Q: An aspartate on the target's first helix sits where a serine and a tyrosine of the starting nanobody both reach it with their hydroxyls. The target is a PapB/FocB family fimbrial expression transcriptional regulator from Gammaproteobacteria.

Target sequence: MTNTQFDLLLSLTSIRSDGVISAMRAVLVDGETQKAASEQYGVNPAQLSIRLGVLKAVDQTVSKLTPFYSH

Starting nanobody: EVQLVESGGGLVQPGGSLRLSCAASGRTELIGNMAWYRQAPGKGRELVAGITSDGSTEYADSVKGRFTISRDNAKNTLYLQMNSLRPEDTAVYYCAARSVFYRSSGNWNPKFFHYWGQGTLVTVSS

Computed backbone of the complex, before any changes:
């Protein structure tokens, strides 16, 4: 996932903690493990896992909308 | 896509001036804080100057009084006016932007800047 895609998906969520956003980006854009990202940014690993699930659900929904906007 | 493109680099004599520009395009609504970083050969990347979306600025001690950062939010363009240039200012200068979703205003660590230009070379010959 790119940084632009990540920020666009993030805009559809209520997630606004700098630490959580950084850890999520480290996992989804940079390919780090959840353990490494949670340690690096000092976030609760269970909270990180929940927030990654939220963004993944948003991404899946956006993917299903594509046919309605394609030309 | 967010794209950043630097221009204005070149060769200049010590004591000279250059003005760098960075044009942002694409999804520019995603851009928060912006900064200039530089990297000399064999050295790490260092902050030169940073500017928030509301206009607050930060400067490296080595450039205070000589360099001025500014941004034109209407044109999505970042500037660096470099005066009194010295040979130690020789480096590749990078335009960088942080995501608008980060709330902290005073953190200029390059690891939080995810949008980067290609760099423009500034050479100050002795």
């Amino acid at each position: 996932m790119t940084n632009t895609q990540f920020d666009l998906l993030l805009s559809l969520t209520s997630i606004r903690s700098d630490g959580v956003i950084s850890a999520m980006r480290a996992v989804l854009v940079d390919g780090e493990t959840q353990k490494a990202a949670s340690e690096q940014y000092g976030v609760n690993p269970a909270q990180l896992s929940i927030r990654l699930g939220v963004l993944k659900a948003v991404d899946q929904t956006v993917s299903k909308l594509t046919p309605f906007y394609s030309h | 896509e967010v794209q950043l493109v630097e221009s204005g680099g070149g060769l200049v004599q010590p004591g000279g001036s250059l003005r760098l520009s960075c044009a942002a395009s694409g999804r520019t609504e995603l851009i928060g804080n912006m900064a200039w970083y530089r990297q000399a050969p064999g050295k790490g990347r260092e902050l030169v100057a940073g500017i928030t979306s509301d206009g607050s600025t930060e400067y490296a001690d080595s450039v205070k009084g000589r360099f001025t950062i500014s941004r034109d939010n209407a044109k999505n363009t970042l500037y660096l006016q470099m005066n009194s240039l010295r040979p130690e200012d020789t480096a590749v200068y990078y335009c960088a932007a942080r995501s608008v979703f980060y709330r902290s205003s005073g953190n200029w660590n390059p690891k939080f800047f995810h949008y980067w230009g290609q760099g423009t070379l500034v050479t100050v010959s002795s």

Numbering each chain sequentially, how do the two meet?

A: That aspartate is target D7, and its partners are binder S99 and Y115 in CDR3, the loop that supplies most of the interface. Every structure here is computed, and every binding verdict is a prediction drawn from the modelled interface, not a measurement. Each trial makes swaps in the template, meaning the best binder so far.

Q: What is the verdict on K111I/H114E?

A: Strongly detrimental to predicted binding. In the template, K111 grazes target Q40 and Y41, while H114 rests against target N3 and R25. The variant cannot be placed reliably, and the loss cannot be pinned on either swap.

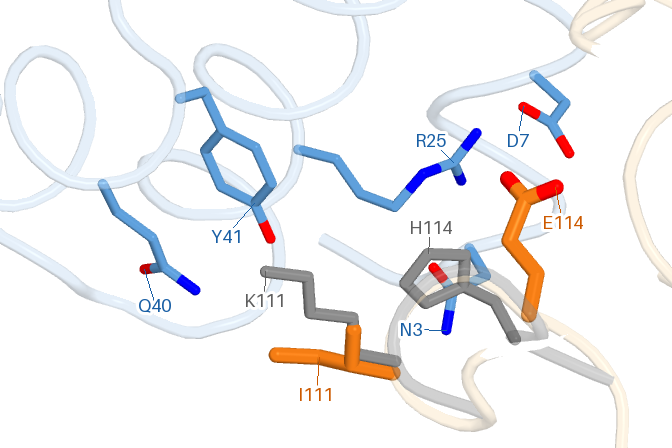
K111I/H114E overlaid on the template's pose near target N3, D7, R25, Q40 and Y41, with old side chains gray, new ones orange and target residues blue. In every panel, a dashed line is a polar contact in that particular model; some don't hold up in repeat predictions, and the text doesn't count them.

Q: Does Y102L undermine what the template already does well?

A: Yes, it undermines predicted binding. Y102 lies against target D18, I21, S22 and R25, hydrogen-bonding to S22 and R25. Leucine's side chain cannot make those bonds, a plausible cost, though its own position is uncertain.

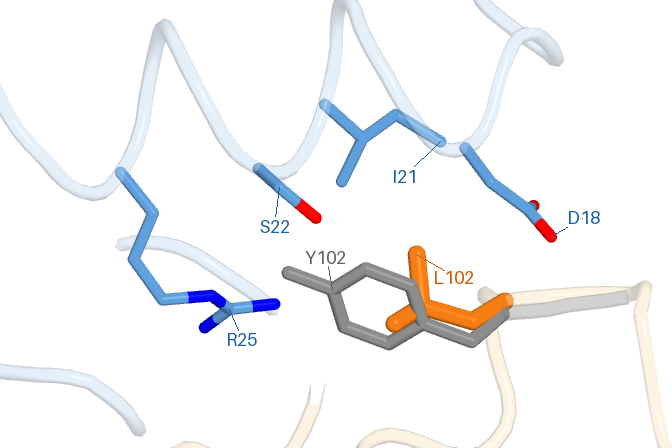
Y102L beside target D18, I21, S22 and R25.

Q: Is H114L worse at binding than the template?

A: Yes, it is predicted to be worse. Histidine's neighbors, target N3 and R25, are polar and may suit a hydrocarbon side chain poorly. There is no dependable pose to confirm that.

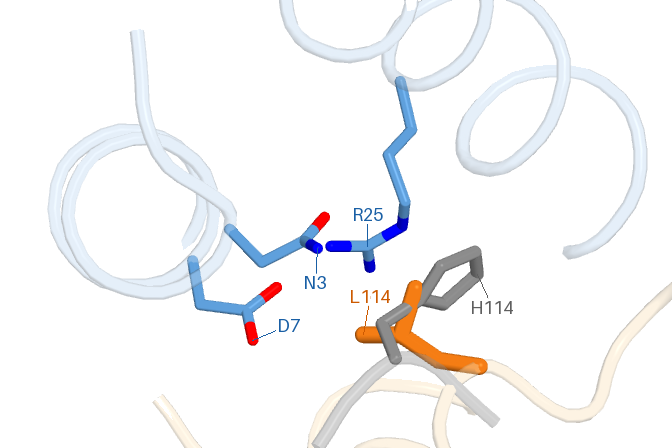
H114L with target N3, D7 and R25.

Q: Is S104V/K111E a stronger binder than the template?

A: No, it is expected to be far weaker. S104 hydrogen-bonds to target D18 through both backbone and side chain, and valine lacks the hydroxyl. K111E reverses a charge beside target Q40 and Y41. Either could matter, and the new contacts are unresolved.

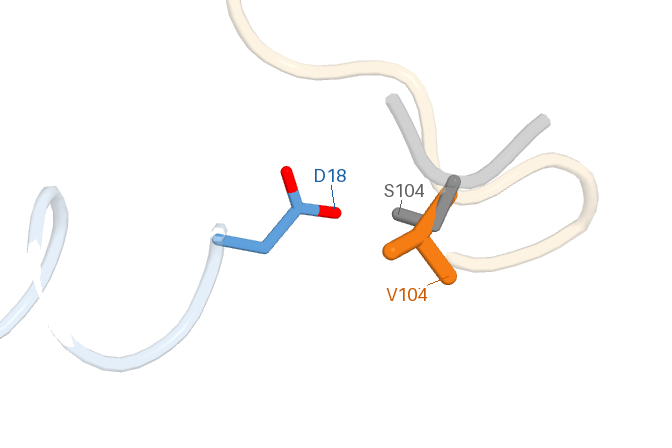
S104V overlaid on the template's pose beside target D18.

Q: True or false: F112N would outperform the template.

A: False, it is predicted to underperform. F112 leans on target Y41, whereas asparagine only brushes target S22. Binder R27 picks up target T4, apparently too little to replace the aromatic packing.

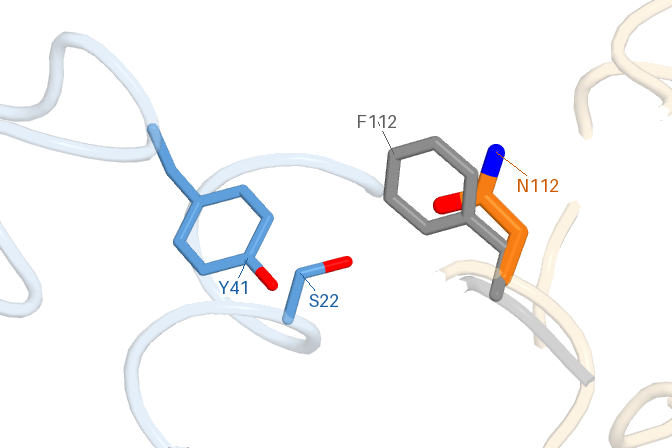
F112N with target S22 and Y41.

Q: What is the verdict on H114Y?

A: Detrimental, by prediction. Tyrosine keeps a ring where histidine meets target N3 and R25, but yields no trustworthy pose. Taken with the leucine result, this suggests that histidine's compact, polar shape matters.

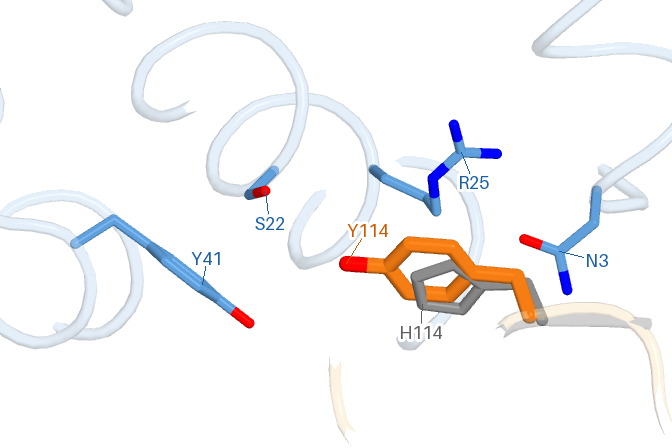
H114Y among target N3, S22, R25 and Y41.

Q: Does Y102S undermine the template's hold on the target?

A: Yes, the predicted loss is large. Serine keeps a hydroxyl but is probably too short to reach target S22 and R25 or cover I21 as tyrosine does. How this variant sits is unclear.

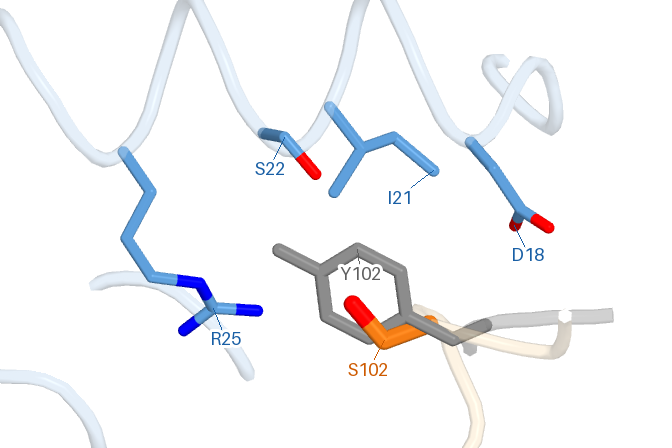
Y102S beside target D18, I21, S22 and R25.

Q: Is S99K a worse binder than the template?

A: Yes, far worse as modelled. S99 hydrogen-bonds to target D7. Lysine could in principle pair with that acid, yet no convincing complex emerges, perhaps because there is room only for a short side chain.

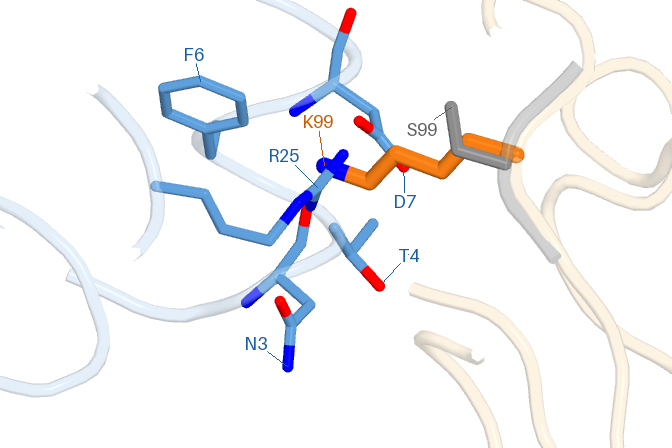
S99K overlaid on the template's pose near target N3, T4, F6, D7 and R25.

Q: Does F101L/R103H bind more strongly than the template?

A: No, predicted binding is weaker. Leucine keeps phenylalanine's contacts with target D7, L10 and S11. Histidine keeps the packing against target R16 and the backbone bond to D18, while removing a positive charge close to R16. Binder H114 even gains a hydrogen bond to target R25, so the contacts do not explain the loss.

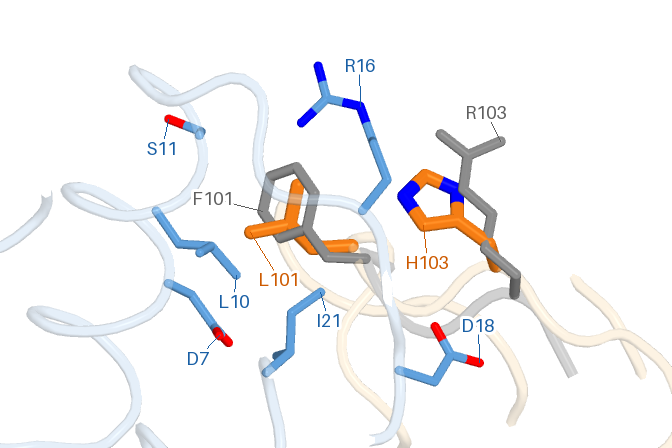
F101L/R103H with target D7, L10, S11, R16, D18 and I21.

Q: True or false: F101Y would outperform the template.

A: False, it is expected to fall short. The swap adds a hydroxyl to the ring lying against target D7, L10 and S11. That group may be awkward to accommodate, though the pose is too uncertain to tell.

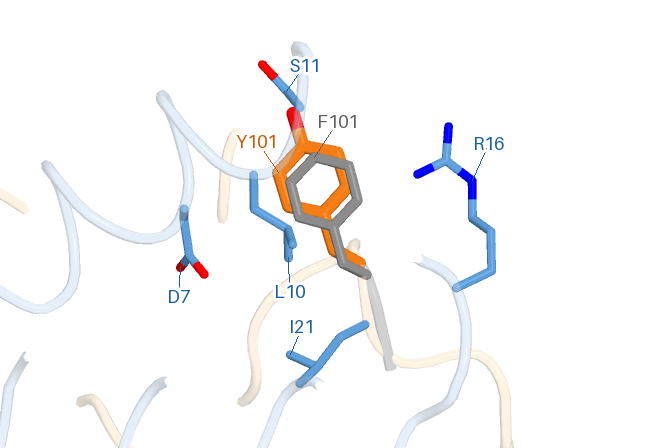
F101Y near target D7, L10, S11, R16 and I21.

Q: What is the verdict on S99D/Y115I?

A: Highly detrimental in the prediction. S99 and Y115 both hydrogen-bond to target D7, and Y115 also touches target N3 and T4, bonding to the N3 backbone. The variant has no reliable placement. Repulsion between the new aspartate and D7 is plausible, but this trial does not isolate it.

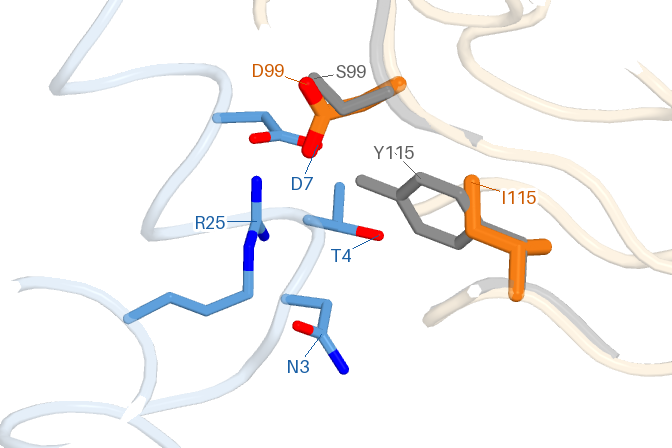
S99D/Y115I overlaid on the template's pose near target N3, T4, D7 and R25.

Q: Does F112L/Y115F undermine what the template does well?

A: Yes, computed binding falls sharply. The swaps remove the ring that meets target Y41 and the hydroxyl that bonds to target D7. With the new arrangement undetermined, their shares of the loss are unknown.

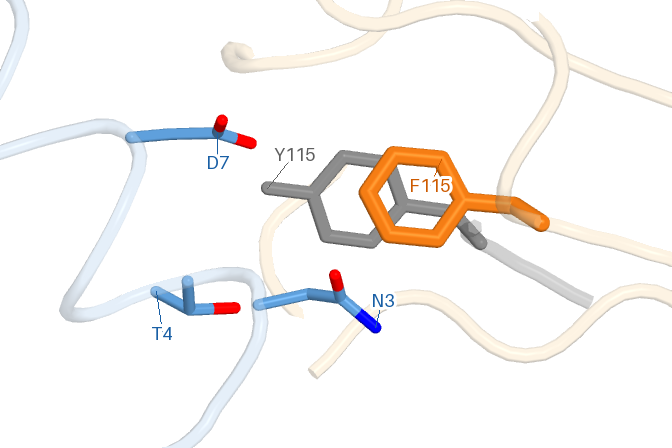
Y115F beside target N3, T4 and D7.

Q: Is Y102G/R103T worse at binding than the template?

A: Yes, it is predicted to be much worse. Glycine deletes the side chain spanning target D18, I21, S22 and R25, and threonine shortens the one against target R16. No clear pose results. The loss fits the earlier Y102 swaps, although R103T may contribute.

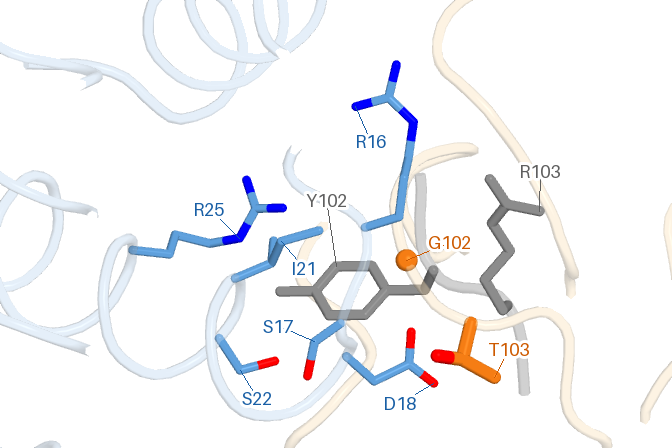
Y102G/R103T with target R16, S17, D18, I21, S22 and R25.

Q: Is Y115V a stronger binder than the template, which is still the starting design?

A: Yes, it is predicted to be stronger, and it becomes the template. Valine gives up tyrosine's contacts with target N3, T4 and D7 and makes no lasting ones itself. Binder E1 now settles against target T2 and N3, bonding to the N3 backbone. Meanwhile binder V2 loses its backbone bond to target T4, and binder R27 and L30 leave target L8 and D7, respectively. The smaller residue may let the nanobody's N-terminus seat differently.

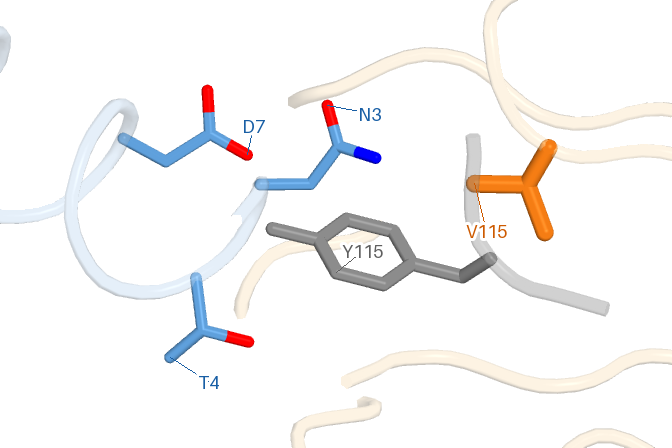
Y115V beside target N3, T4 and D7.

Q: True or false: adding Y102F would outperform this new template.

A: False, it is modelled to underperform. Here Y102 touches target D18 and I21 and hydrogen-bonds to S22, while phenylalanine lies against target L10 and I21. Binder R98 gains a salt bridge and N107 a hydrogen bond with target D18, and F101 reaches target L8. However, binder R103 and K111 lose their backbone bonds to target D18 and Y41. The hydroxyl seems to help position the loop.

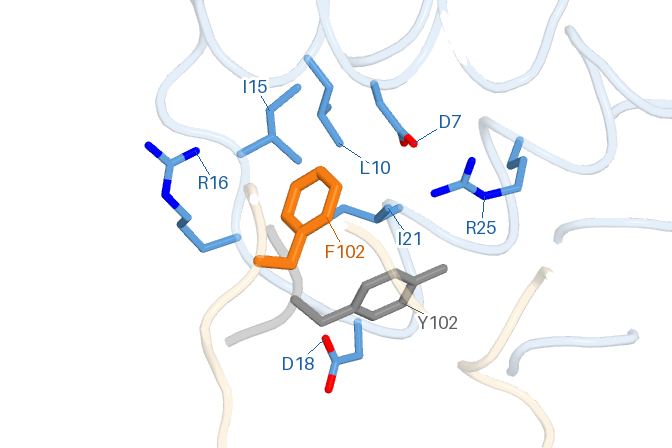
Y102F among target D7, L10, I15, R16, D18, I21 and R25.

Q: What is the verdict on Y102D/H114Y?

A: Very detrimental to predicted binding. Aspartate trades tyrosine's contacts for a salt bridge with target R25. Y114 keeps target N3 and R25 and adds a hydrogen bond to D7. Binder R98 and N107 again engage target D18 as R103 loses its backbone bond. New polar links evidently need not repay what is lost.

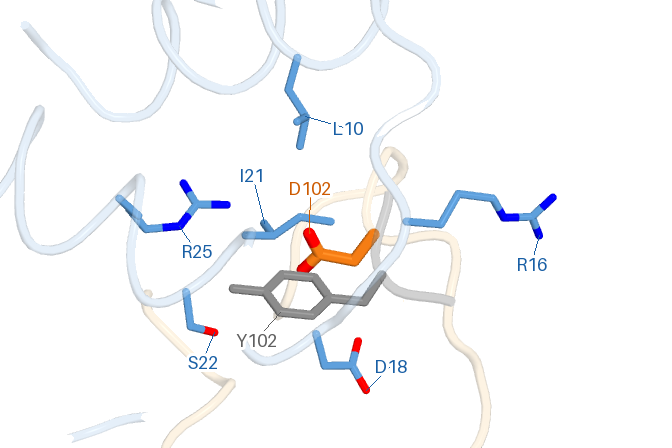
Y102D near target L10, R16, D18, I21, S22 and R25.

Q: Does F101I/S104I undermine what the template does well?

A: No, it builds on it, improving predicted binding, and both swaps join Y115V in the template. I101 keeps target D7 and L10 and exchanges S11 for the hydrophobic F6 and I21. I104 gives up serine's backbone bond to target D18 and finds no consistent partner. A better nonpolar fit at 101 is a reasonable guess, but neither swap is tested alone.

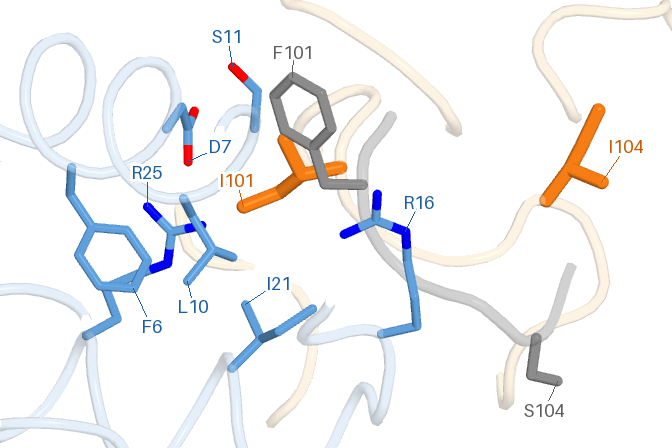
F101I/S104I with target F6, D7, L10, S11, R16, I21 and R25.

Q: Is R103Q/H114E worse at binding than that template?

A: Yes, far worse by prediction. R103 lies against target D18 and bonds to it through the backbone, while H114 meets target N3 and R25. The variant's placement is unresolved. H114E also features in an earlier large loss, which casts suspicion on it, though it never appears alone.

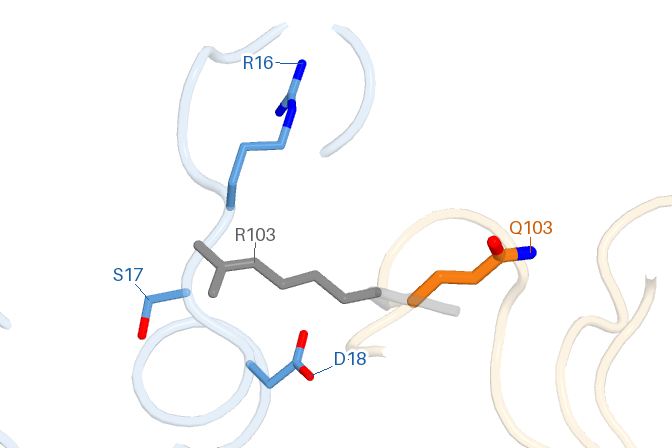
R103Q overlaid on the template's pose near target R16, S17 and D18.

Q: Which design comes out best overall?

A: The one carrying F101I/S104I/Y115V. It is predicted to bind far better than the start, and its interface is modelled with confidence.

Its sequence: EVQLVESGGGLVQPGGSLRLSCAASGRTELIGNMAWYRQAPGKGRELVAGITSDGSTEYADSVKGRFTISRDNAKNTLYLQMNSLRPEDTAVYYCAARSVIYRISGNWNPKFFHVWGQGTLVTVSS

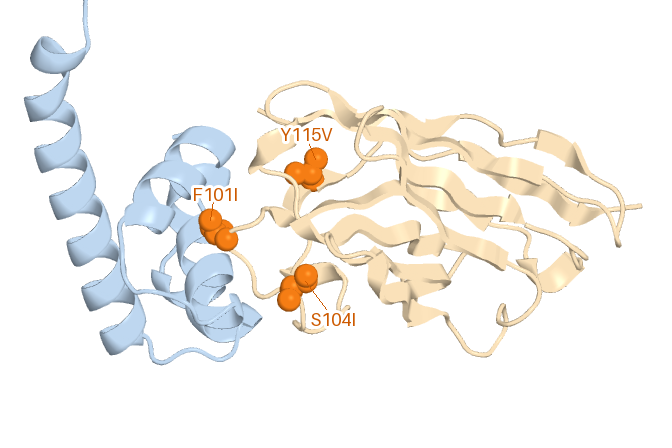
The whole final complex, with the target pale blue, the binder pale orange and the F101I/S104I/Y115V side chains as orange spheres.

Q: What does this target want from a binder?

A: The predictions favor tyrosine at binder 102, its ring against target D18, I21 and R25, with hydrogen bonds to S22 and R25. They favor a small hydrogen-bonding serine at 99 facing target D7, an aromatic at 112 against target Y41, and histidine at 114 beside target N3 and R25. Isoleucine at 101, tested only alongside S104I, reaches the hydrophobic patch of target F6, L10 and I21.

Backbone bonds from binder R103 and K111 to target D18 and Y41 appear to steady the loop. Position 115 need not touch the target: valine is preferred to tyrosine there, with binder E1 engaging target T2, N3 and T4.

The predictions argue against shrinking Y102 or removing its hydroxyl, and against lysine at 99, tyrosine at 101, asparagine at 112, and leucine or tyrosine at 114. They also caution against judging a swap by charge pairing alone, since even a variant with new salt bridges can fare much worse.